Reshaping a minibinder for a MarR-type protein

The surface this binder covers is a spread of helices and connecting loops, where greasy side chains lie among lysines and arginines. It belongs to an HTH marR-type domain-containing protein from a Bacillota bacterium. All structures and binding effects here are inferred by computation, not observed in an experiment.

The target sequence: MNPNLKKEFVNLMFRLKKIRIAQLPGVNLHMGELFVMRKIAAHPFNSDANSEANVDMTDIQNSLCVTKPAVSQMFNALEKKGYISREIDPRDRRRFITNLTPAGEQITVAMKEHADKAITQTIARFGEENMTQLINLFNQFIDIIEDAQNEFLSAEAEGVDGIDKVEGAESHD

The starting binder, 63 residues long: DFIRELAHSLAYLLAQLFGLPREDIDELDRAFERAEREGTDEARREFRGQLDSIFNFAREMLR

Computed backbone of the complex, before any changes:
């Protein structure tokens, strides 16, 4: 085995951590807030929808791995910043109809375009064939890591039989 | 840990590609450092939660 492969792989990880990409100017939103805005944009209010809420709070909680109060704080922050508006659903006073404001819509579009541009430009410069090969090799690498992890967990679940086999050599040493 | 280091680096790259604010990246870094330093199940669950959040965010942005 090439002894430098371990060092080269660690150095590659170090290089990834030094990457800096320009942020969108004037955006002061956390990842959770951006996720919420994206969900609101994907599920606009449908006035014909009987009893449907336009935002799924449980989906947000699970996707972001956060509590219900934390999601409520994100909604409150977005409303205070002027990116969403909420009004009581006249059909069910326990629910809110939530929409992006014009400012919220503009930022959501800008964020999606920024991400799309960065990824698309990188793939275009790297090459679609090269990117496909990278993805395939990365998947193969991840499969090996997953297999090794599963083998470790399976051996641990079966108990200590493997440990008891160790050190038939203790008589020599 | 090698696997956590790899996951951290990939999440960092995604966060940079999507232009996430520094505070979100710092939170990911802190969760990683805590998971490596303490090695507790709680610290590791916190780091996994940060990973899941970033990957779910990236998936939603690419829909």
């Amino acid at each position: 085995m090439n002894p430098n492969l371990k060092k080269e792989f660690v150095n590659l990880m170090f290089r990834l951590k030094k990457i800096r990409i320009a942020q969108l100017p004037g955006v002061n939103l956390h990842m959770g807030e951006l996720f919420v805005m994206r969900k609101i944009a994907a599920h606009p209010f449908n006035s014909d929808a009987n009893s449907e809420a336009n935002v799924d709070m449980t989906d947000i909680q699970n996707s972001l791995c956060v509590t219900k109060p934390a999601v409520s704080q994100m909604f409150n922050a977005l409303e205070k910043k002027g990116y969403i508006s909420r009004e009581i659903d006249p059909r069910d006073r326990r629910r809110f109809i939530t929409n992006l404001t014009p400012a919220g819509e503009q930022i959501t579009v800008a964020m999606k375009e920024h991400a799309d541009k960065a990824i698309t430009q990188t793939i275009a410069r790297f090459g679609e064939e090269n990117m496909t090969q990278l993805i395939n090799l990365f998947n193969q690498f991840i499969d090996i890591i997953e297999d090794a992890q599963n083998e470790f967990l399976s051996a641990e679940a079966e108990g200590v039989d493997g440990i008891d086999k160790v050190e038939g050599a203790e008589s020599h040493d | 840990d090698f696997i956590r280091e790899l996951a951290h680096s990939l999440a960092y790259l995604l966060a940079q590609l999507f232009g996430l604010p520094r505070e979100d990246i710092d939170e990911l870094d802190r969760a990683f450092e805590r998971a490596e330093r303490e090695g507790t199940d709680e610290a590791r669950r916190e780091f996994r939660g940060q990973l899941d959040s970033i990957f779910n965010f990236a998936r939603e942005m690419l829909r």

The binder's first helix runs along the target's Phe9, Met13, Leu16 and Lys17. The following loop and second helix reach the target's His30 and Met31, and the third helix meets its Phe35, Arg38 and Leu64. Each design makes changes to the running best, which begins as this starting binder. Changed residues are always the binder's.

As far as predicted binding goes, glutamine in place of Arg22 with asparagine in place of Gly49 is beneficial. In the third helix, Gly49 only grazes the target's Cys65, while asparagine settles against it. In the second helix, Arg22 has no steady partner, and glutamine brushes the target's Gln23. Filling space beside the cysteine may help, as may shedding a positive charge. Both changes enter the running best.

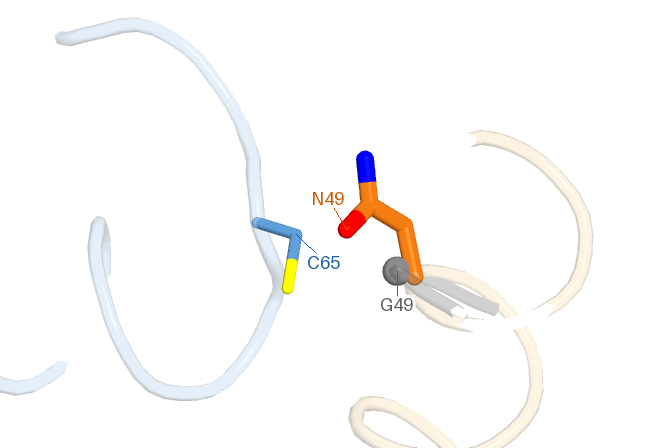
Asparagine (orange) in place of Gly49 (gray), with the target's Cys65 in blue. Each close-up shows one of several predicted models, with close polar atoms joined by dashes; the discussion ignores those that don't recur across predictions.

Here's what isoleucine in place of Gln22 and methionine in place of Ser53 do to this binder: they lower its predicted affinity. Ser53, in the third helix, rests against the target's Leu64 and hydrogen bonds to its backbone. Methionine gives up the bond and extends to the target's Met31, perhaps crowding the site. Position 22 keeps its faint contact. Neither change is kept.

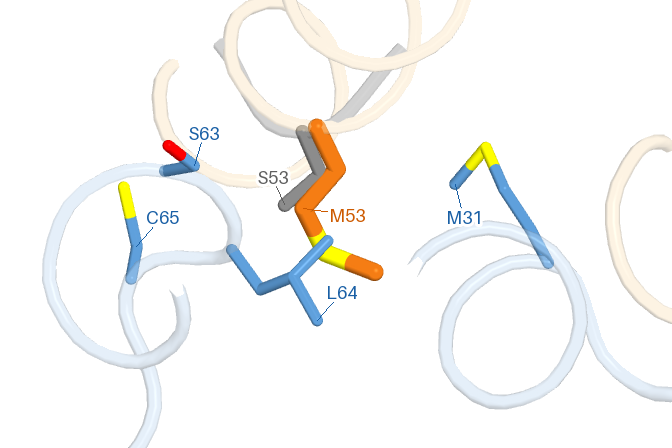
Methionine in place of Ser53, with the target's Met31, Ser63, Leu64 and Cys65.

For alanine in place of Glu5 and leucine in place of Phe18, the computed effect on binding is about nil. Alanine forfeits the first helix's salt bridge to the target's Lys17, and leucine only skims the target's Ala115 and Ile119, where the phenylalanine sits snugly. Neither contact looks essential, and the running best stands.

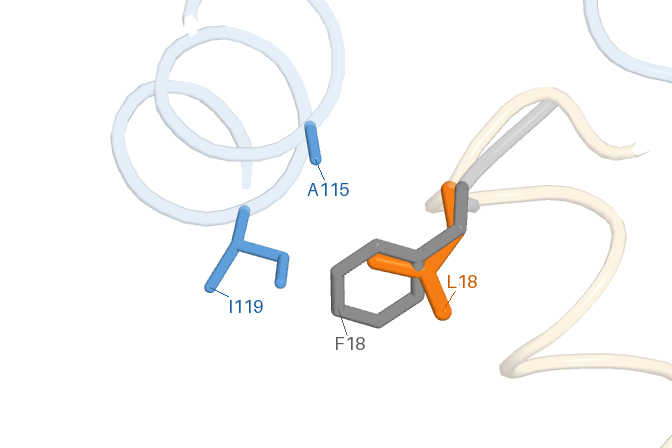
Leucine in place of Phe18, with the target's Ala115 and Ile119.

With aspartate in place of Glu5 and tryptophan in place of Leu20, predicted affinity decreases relative to the running best. Aspartate retains the salt bridge to the target's Lys17. Tryptophan, in the loop, still meets the target's Met31, but the binder's Ile54 loses hold of that methionine, so the big ring may be displacing a neighbor. The pair is dropped.

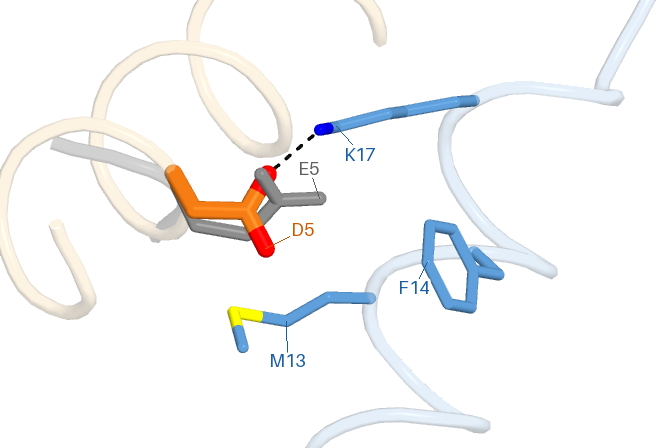
Aspartate in place of Glu5, with the target's Met13, Phe14 and Lys17.

Now, when it comes to tyrosine in place of Gly39 and tryptophan in place of Asn49, modelled binding gets worse. Tryptophan lies against the target's Cys65 as asparagine does, and loop position 39 has no steady target contact either way. The contacts leave the loss unexplained, and both changes are set aside.

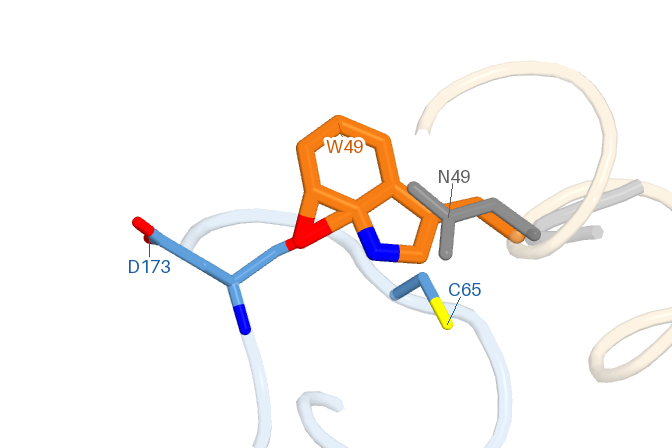
Tryptophan in place of Asn49, with the target's Cys65 and Asp173.

Put histidine in place of Arg44 and glutamate in place of Asp52, and predicted binding is essentially preserved. Both sit in the third helix, where position 44 stays clear of the target. The longer glutamate turns a glancing touch on the target's Cys65 into a firmer one, with no evident payoff. The running best stays.

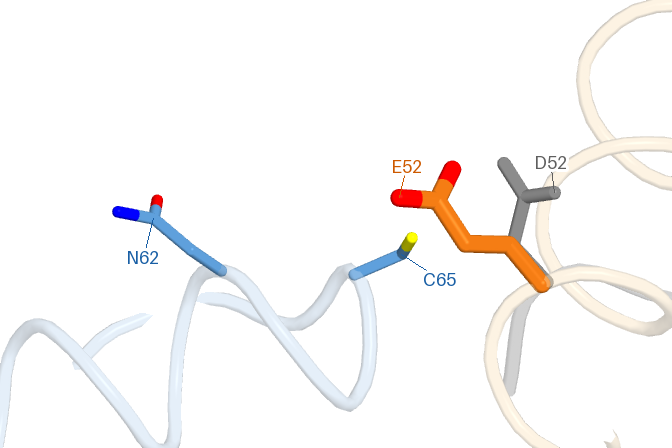
Glutamate in place of Asp52, with the target's Asn62 and Cys65.

For predicted binding, proline in place of Leu6 with leucine in place of Phe57 is roughly neutral. Proline keeps the first helix's contact with the target's Met13 and adds its Phe9. Leucine holds the target's Leu34 and Phe35 but falls short of Met31, which the ring reaches. Hydrophobic gains and losses may cancel, and neither change is adopted.

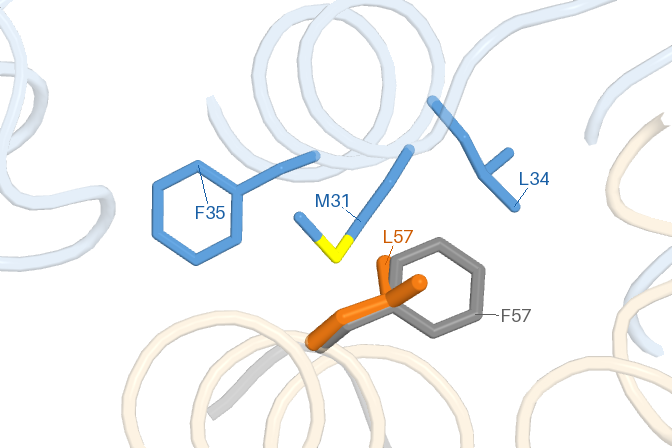
Leucine in place of Phe57, with the target's Met31, Leu34 and Phe35.

Here's what arginine in place of Phe2 and lysine in place of Met61 do: they sharply lower predicted affinity. The variant cannot be placed on the target with confidence. In the running best, Phe2 nestles among the target's Phe9, Met13 and Phe141, and Met61 lies against its Arg38, Met111 and Lys112. Positive charge probably suits neither the oily patch nor the already positive one. Both changes are discarded.

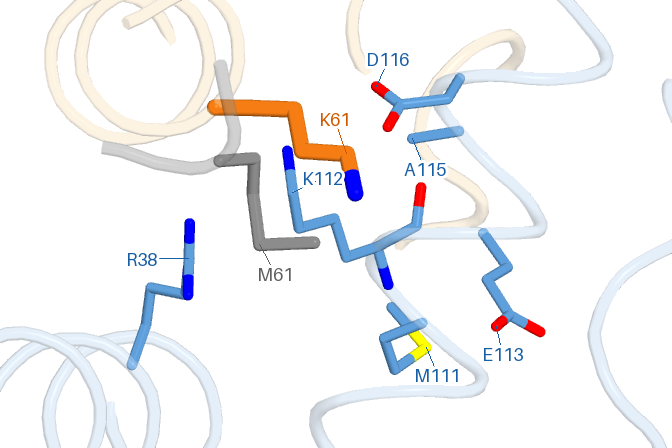
Lysine in place of Met61, laid onto the running best's pose, with the target's Arg38, Met111 and Lys112.

The computed effect of asparagine in place of Leu6 and glutamine in place of Leu13 is strongly unfavorable. Asparagine all but lets go of the target's Met13. Glutamine trades contact with the target's Ile19 for its Leu16 and Lys17, including backbone hydrogen bonds. The binder's Ile3 and Glu5 lose their partners too, suggesting that polar groups on this greasy face unseat the first helix. Neither change survives.

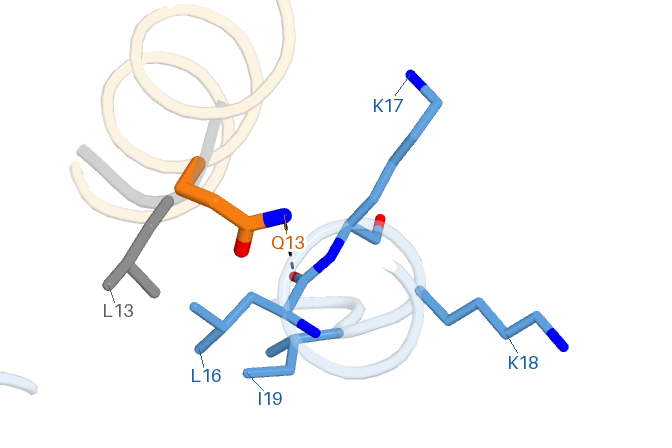
Glutamine in place of Leu13, with the target's Leu16, Lys17, Lys18 and Ile19.

Predicted affinity decreases steeply from the running best following arginine in place of Tyr12 and phenylalanine in place of Leu20. Tyr12, in the first helix, covers the target's Leu16 and Lys17 and hydrogen bonds to the backbone of its Lys17 and Ile19. Arginine keeps only Lys17, a like charge. Phenylalanine adds the target's Leu34, though again it brings bulk to the loop. Either could be costly, and both are dropped.

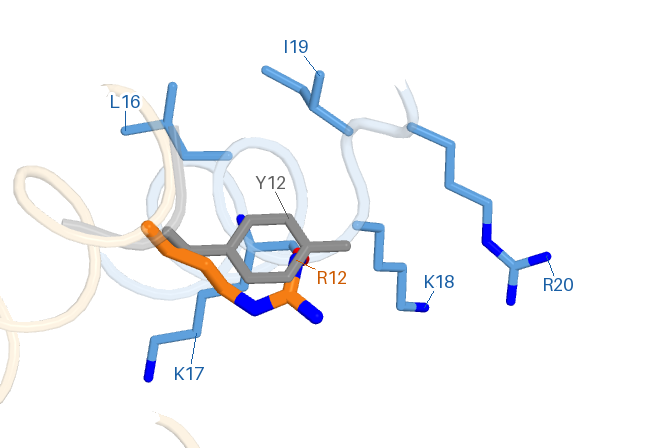
Arginine in place of Tyr12, with the target's Leu16, Lys17, Ile19 and Arg20.

When it comes to alanine in place of Ser9 and valine in place of Phe18, modelled binding gets better. Alanine loses serine's hydrogen bond to the backbone of the target's Met13 but stays tucked against its Met13, Leu16 and Lys17. A helix-friendly methyl group plausibly suits this snug spot. Valine makes only light contact with the target's Ala115 and Ile119, another sign that the ring is dispensable. This becomes the running best.

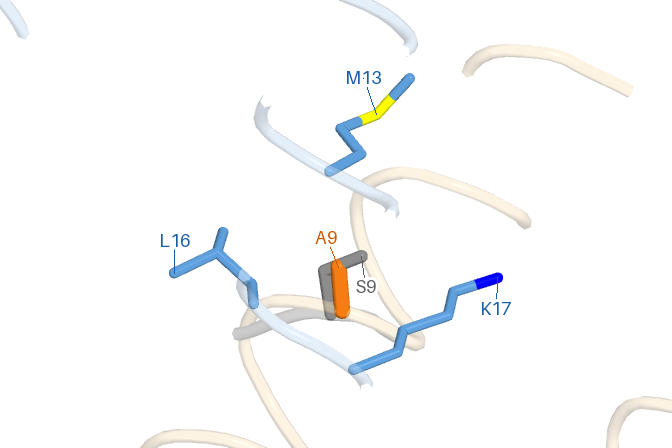
Alanine in place of Ser9, with the target's Met13, Leu16 and Lys17.

Put phenylalanine in place of Leu6 and asparagine in place of Ile25, and predicted binding is greatly diminished. The ring adds the target's Phe9 and Phe141 to Met13, but the binder's His8 and Tyr12 lose hydrogen bonds to the target's Lys17. Position 25, in the second helix, hardly meets the target before or after, so any harm there may come through the binder's own fold. The running best stands.

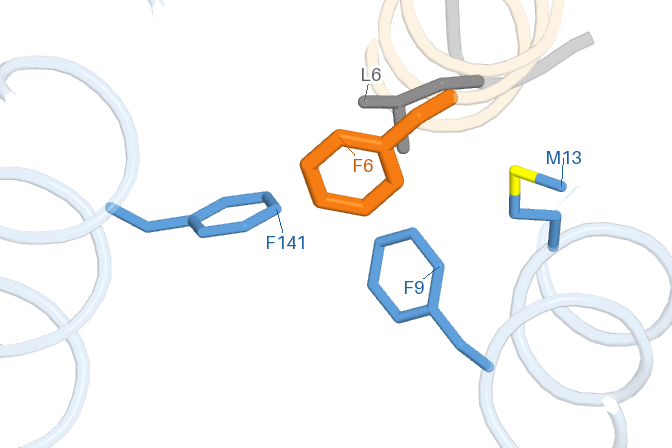
Phenylalanine in place of Leu6, with the target's Phe9, Met13 and Phe141.

As far as predicted binding goes, glutamine in place of Ala9 with valine in place of Arg63 is detrimental. Glutamine gains a hydrogen bond to the backbone of the target's Lys17, but the binder's Glu5 and His8 lose their grip on that lysine, as if pushed aside. At the binder's tail, valine loses the backbone hydrogen bond that Arg63 makes to the target's Lys112. Neither change is kept.

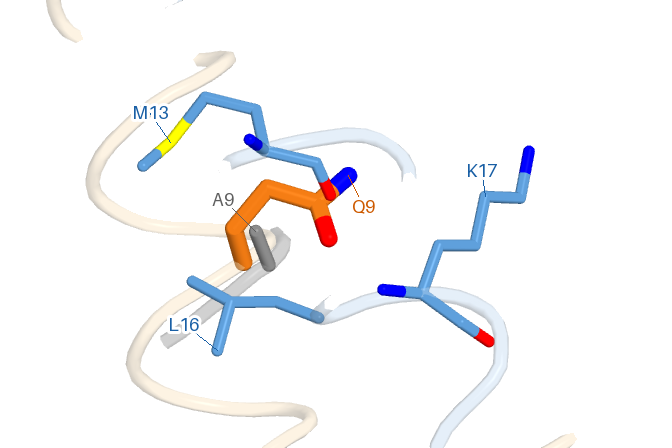
Glutamine in place of Ala9, with the target's Met13, Leu16 and Lys17.

Here's what phenylalanine in place of Leu6 does alongside aspartate in place of Glu23: predicted affinity stays about the same. The ring reaches the target's Phe9, Met13, Phe138 and Phe141, while aspartate gives up a faint touch on its His30. Since phenylalanine is tolerated here, the earlier steep loss points toward asparagine at position 25. The running best is unchanged.

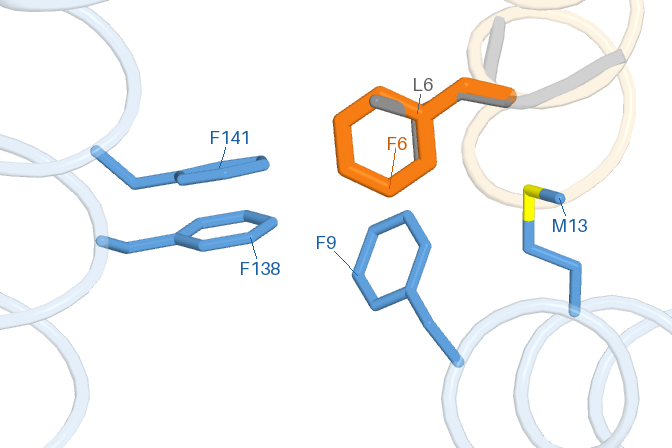
Phenylalanine in place of Leu6, with the target's Phe9, Met13, Phe138 and Phe141.

For isoleucine in place of Phe2 and aspartate in place of Phe32, the computed effect on binding is unfavorable. Isoleucine keeps the target's Phe9 but loses its Met13. Aspartate, in the second helix, turns a passing touch on the target's Lys17 into a salt bridge, yet contacts along the first helix fall away. The bridge apparently cannot make up for removing the rings, and the pair is dropped.

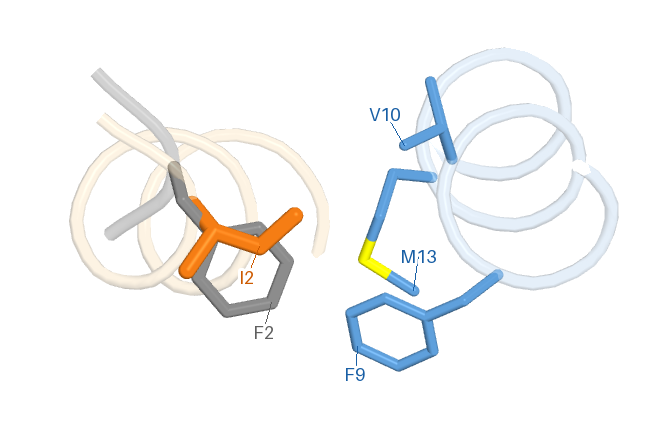
Isoleucine in place of Phe2, with the target's Phe9, Val10 and Met13.

Following serine in place of Tyr12 and glycine in place of Asn49, predicted affinity decreases against the running best. Serine is too short to replace tyrosine's packing and hydrogen bonds, and merely grazes the target's Lys17. Glycine pulls back from the target's Cys65. Both changes remove contact, so either may contribute, and neither is kept.

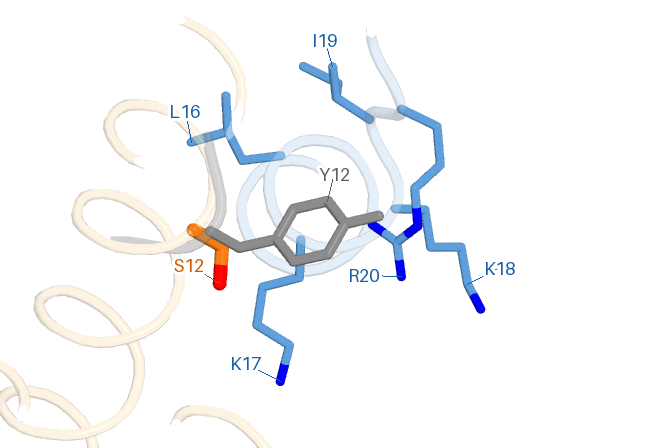
Serine in place of Tyr12, with the target's Leu16, Lys17, Ile19 and Arg20.

Now, with valine in place of Leu20 and alanine in place of Ser53, modelled binding gets better. Valine retains the target's Met31 and a backbone hydrogen bond to its Gln23. Alanine stays against the target's Leu64 without serine's hydrogen bond. The binder's Pro21 and Ile54 now close in on that same Met31, suggesting that smaller side chains allow a tighter fit, in keeping with the losses seen with bulky ones at both positions. Both changes join the running best.

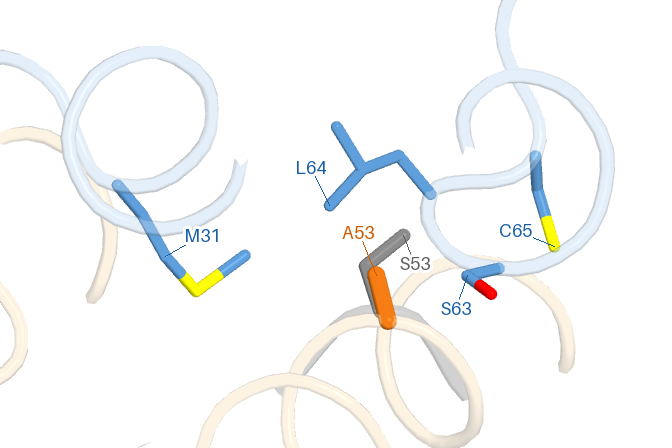
Alanine in place of Ser53, with the target's Met31, Ser63, Leu64 and Cys65.

Put tryptophan in place of Tyr12 and tyrosine in place of Asp24, and predicted binding is greatly diminished. Tryptophan still hydrogen bonds to the target's backbone, but no longer covers its Leu16 and Ile19 or bonds to its Arg20. In the second helix, tyrosine loses aspartate's contact with the target's His30 and its hydrogen bond to the backbone of Met31. Extra bulk seems a poor trade for these well-placed polar groups, and both changes are discarded.

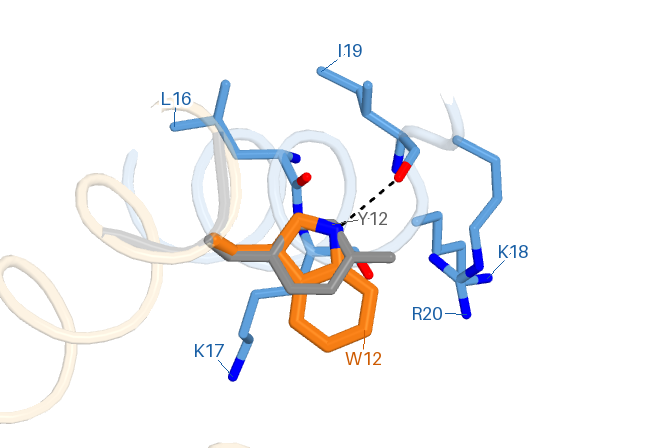
Tryptophan in place of Tyr12, with the target's Leu16, Lys17, Ile19 and Arg20.

In terms of predicted binding, glutamine in place of both Asp52 and Arg63 is about neutral. Gln52 leans on the target's Cys65, which aspartate only brushes, and hydrogen bonds to the backbone of its Asn62. Gln63 removes a like charge near the target's Lys39 and, unlike valine, preserves the backbone bond to its Lys112. These apparent gains leave the running best where it is.

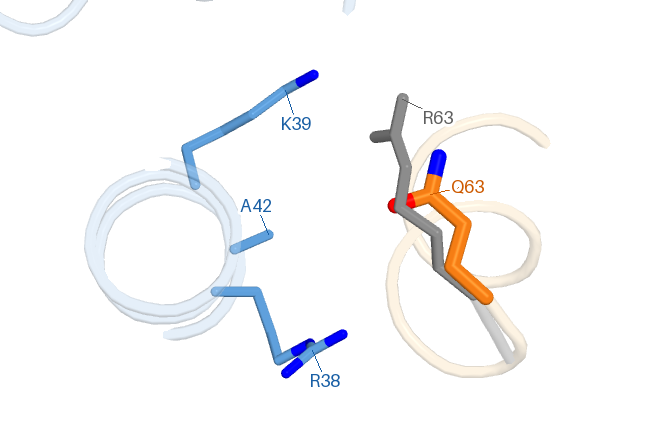
Glutamine in place of Arg63, with the target's Arg38, Lys39 and Ala42.

The overall best design carries Ala9, Val18, Val20, Gln22, Asn49 and Ala53. It is predicted to bind far better than the starting binder, with a confidently modelled interface.

Its sequence: DFIRELAHALAYLLAQLVGVPQEDIDELDRAFERAEREGTDEARREFRNQLDAIFNFAREMLR

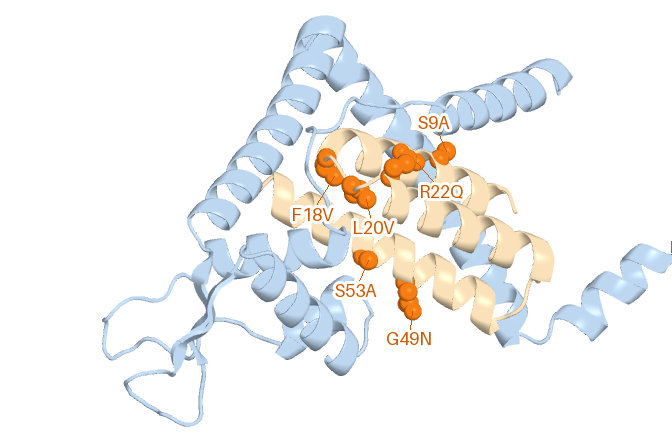
The final complex, with the target pale blue, the binder pale orange and the side chains that differ from the start as orange spheres.

So what does this target want? Changes come in pairs, so individual credit remains an inference, but the predictions favor a hydrophobic face on the first helix. That means an aromatic ring at binder position 2 against the target's Phe9 and Phe141, nonpolar side chains at 6 and 13, and a small alanine at 9. Position 12 does best as tyrosine, which both covers the target's Leu16 to Ile19 stretch and hydrogen bonds to its backbone.

Around the target's Met31 and Leu64, the predictions favor compact residues: valine at binder position 20 and alanine at 53, with Asp24 bonding to the target's backbone and Phe57 supplying hydrophobic cover. Asparagine at 49 suits the target's Cys65, while the binder's Glu60 pairs with the target's Lys39 and Met61 rests by its Met111. Positions 18 and 52 look forgiving.

The predictions count against positive charge at binder positions 2, 12 and 61, bulk at 9, 20, 24 and 53, and polar replacements for hydrophobic residues such as Leu13, Ile25 and Phe32, even where these hardly meet the target. On this surface, a close fit appears to be worth more than an added hydrogen bond or salt bridge.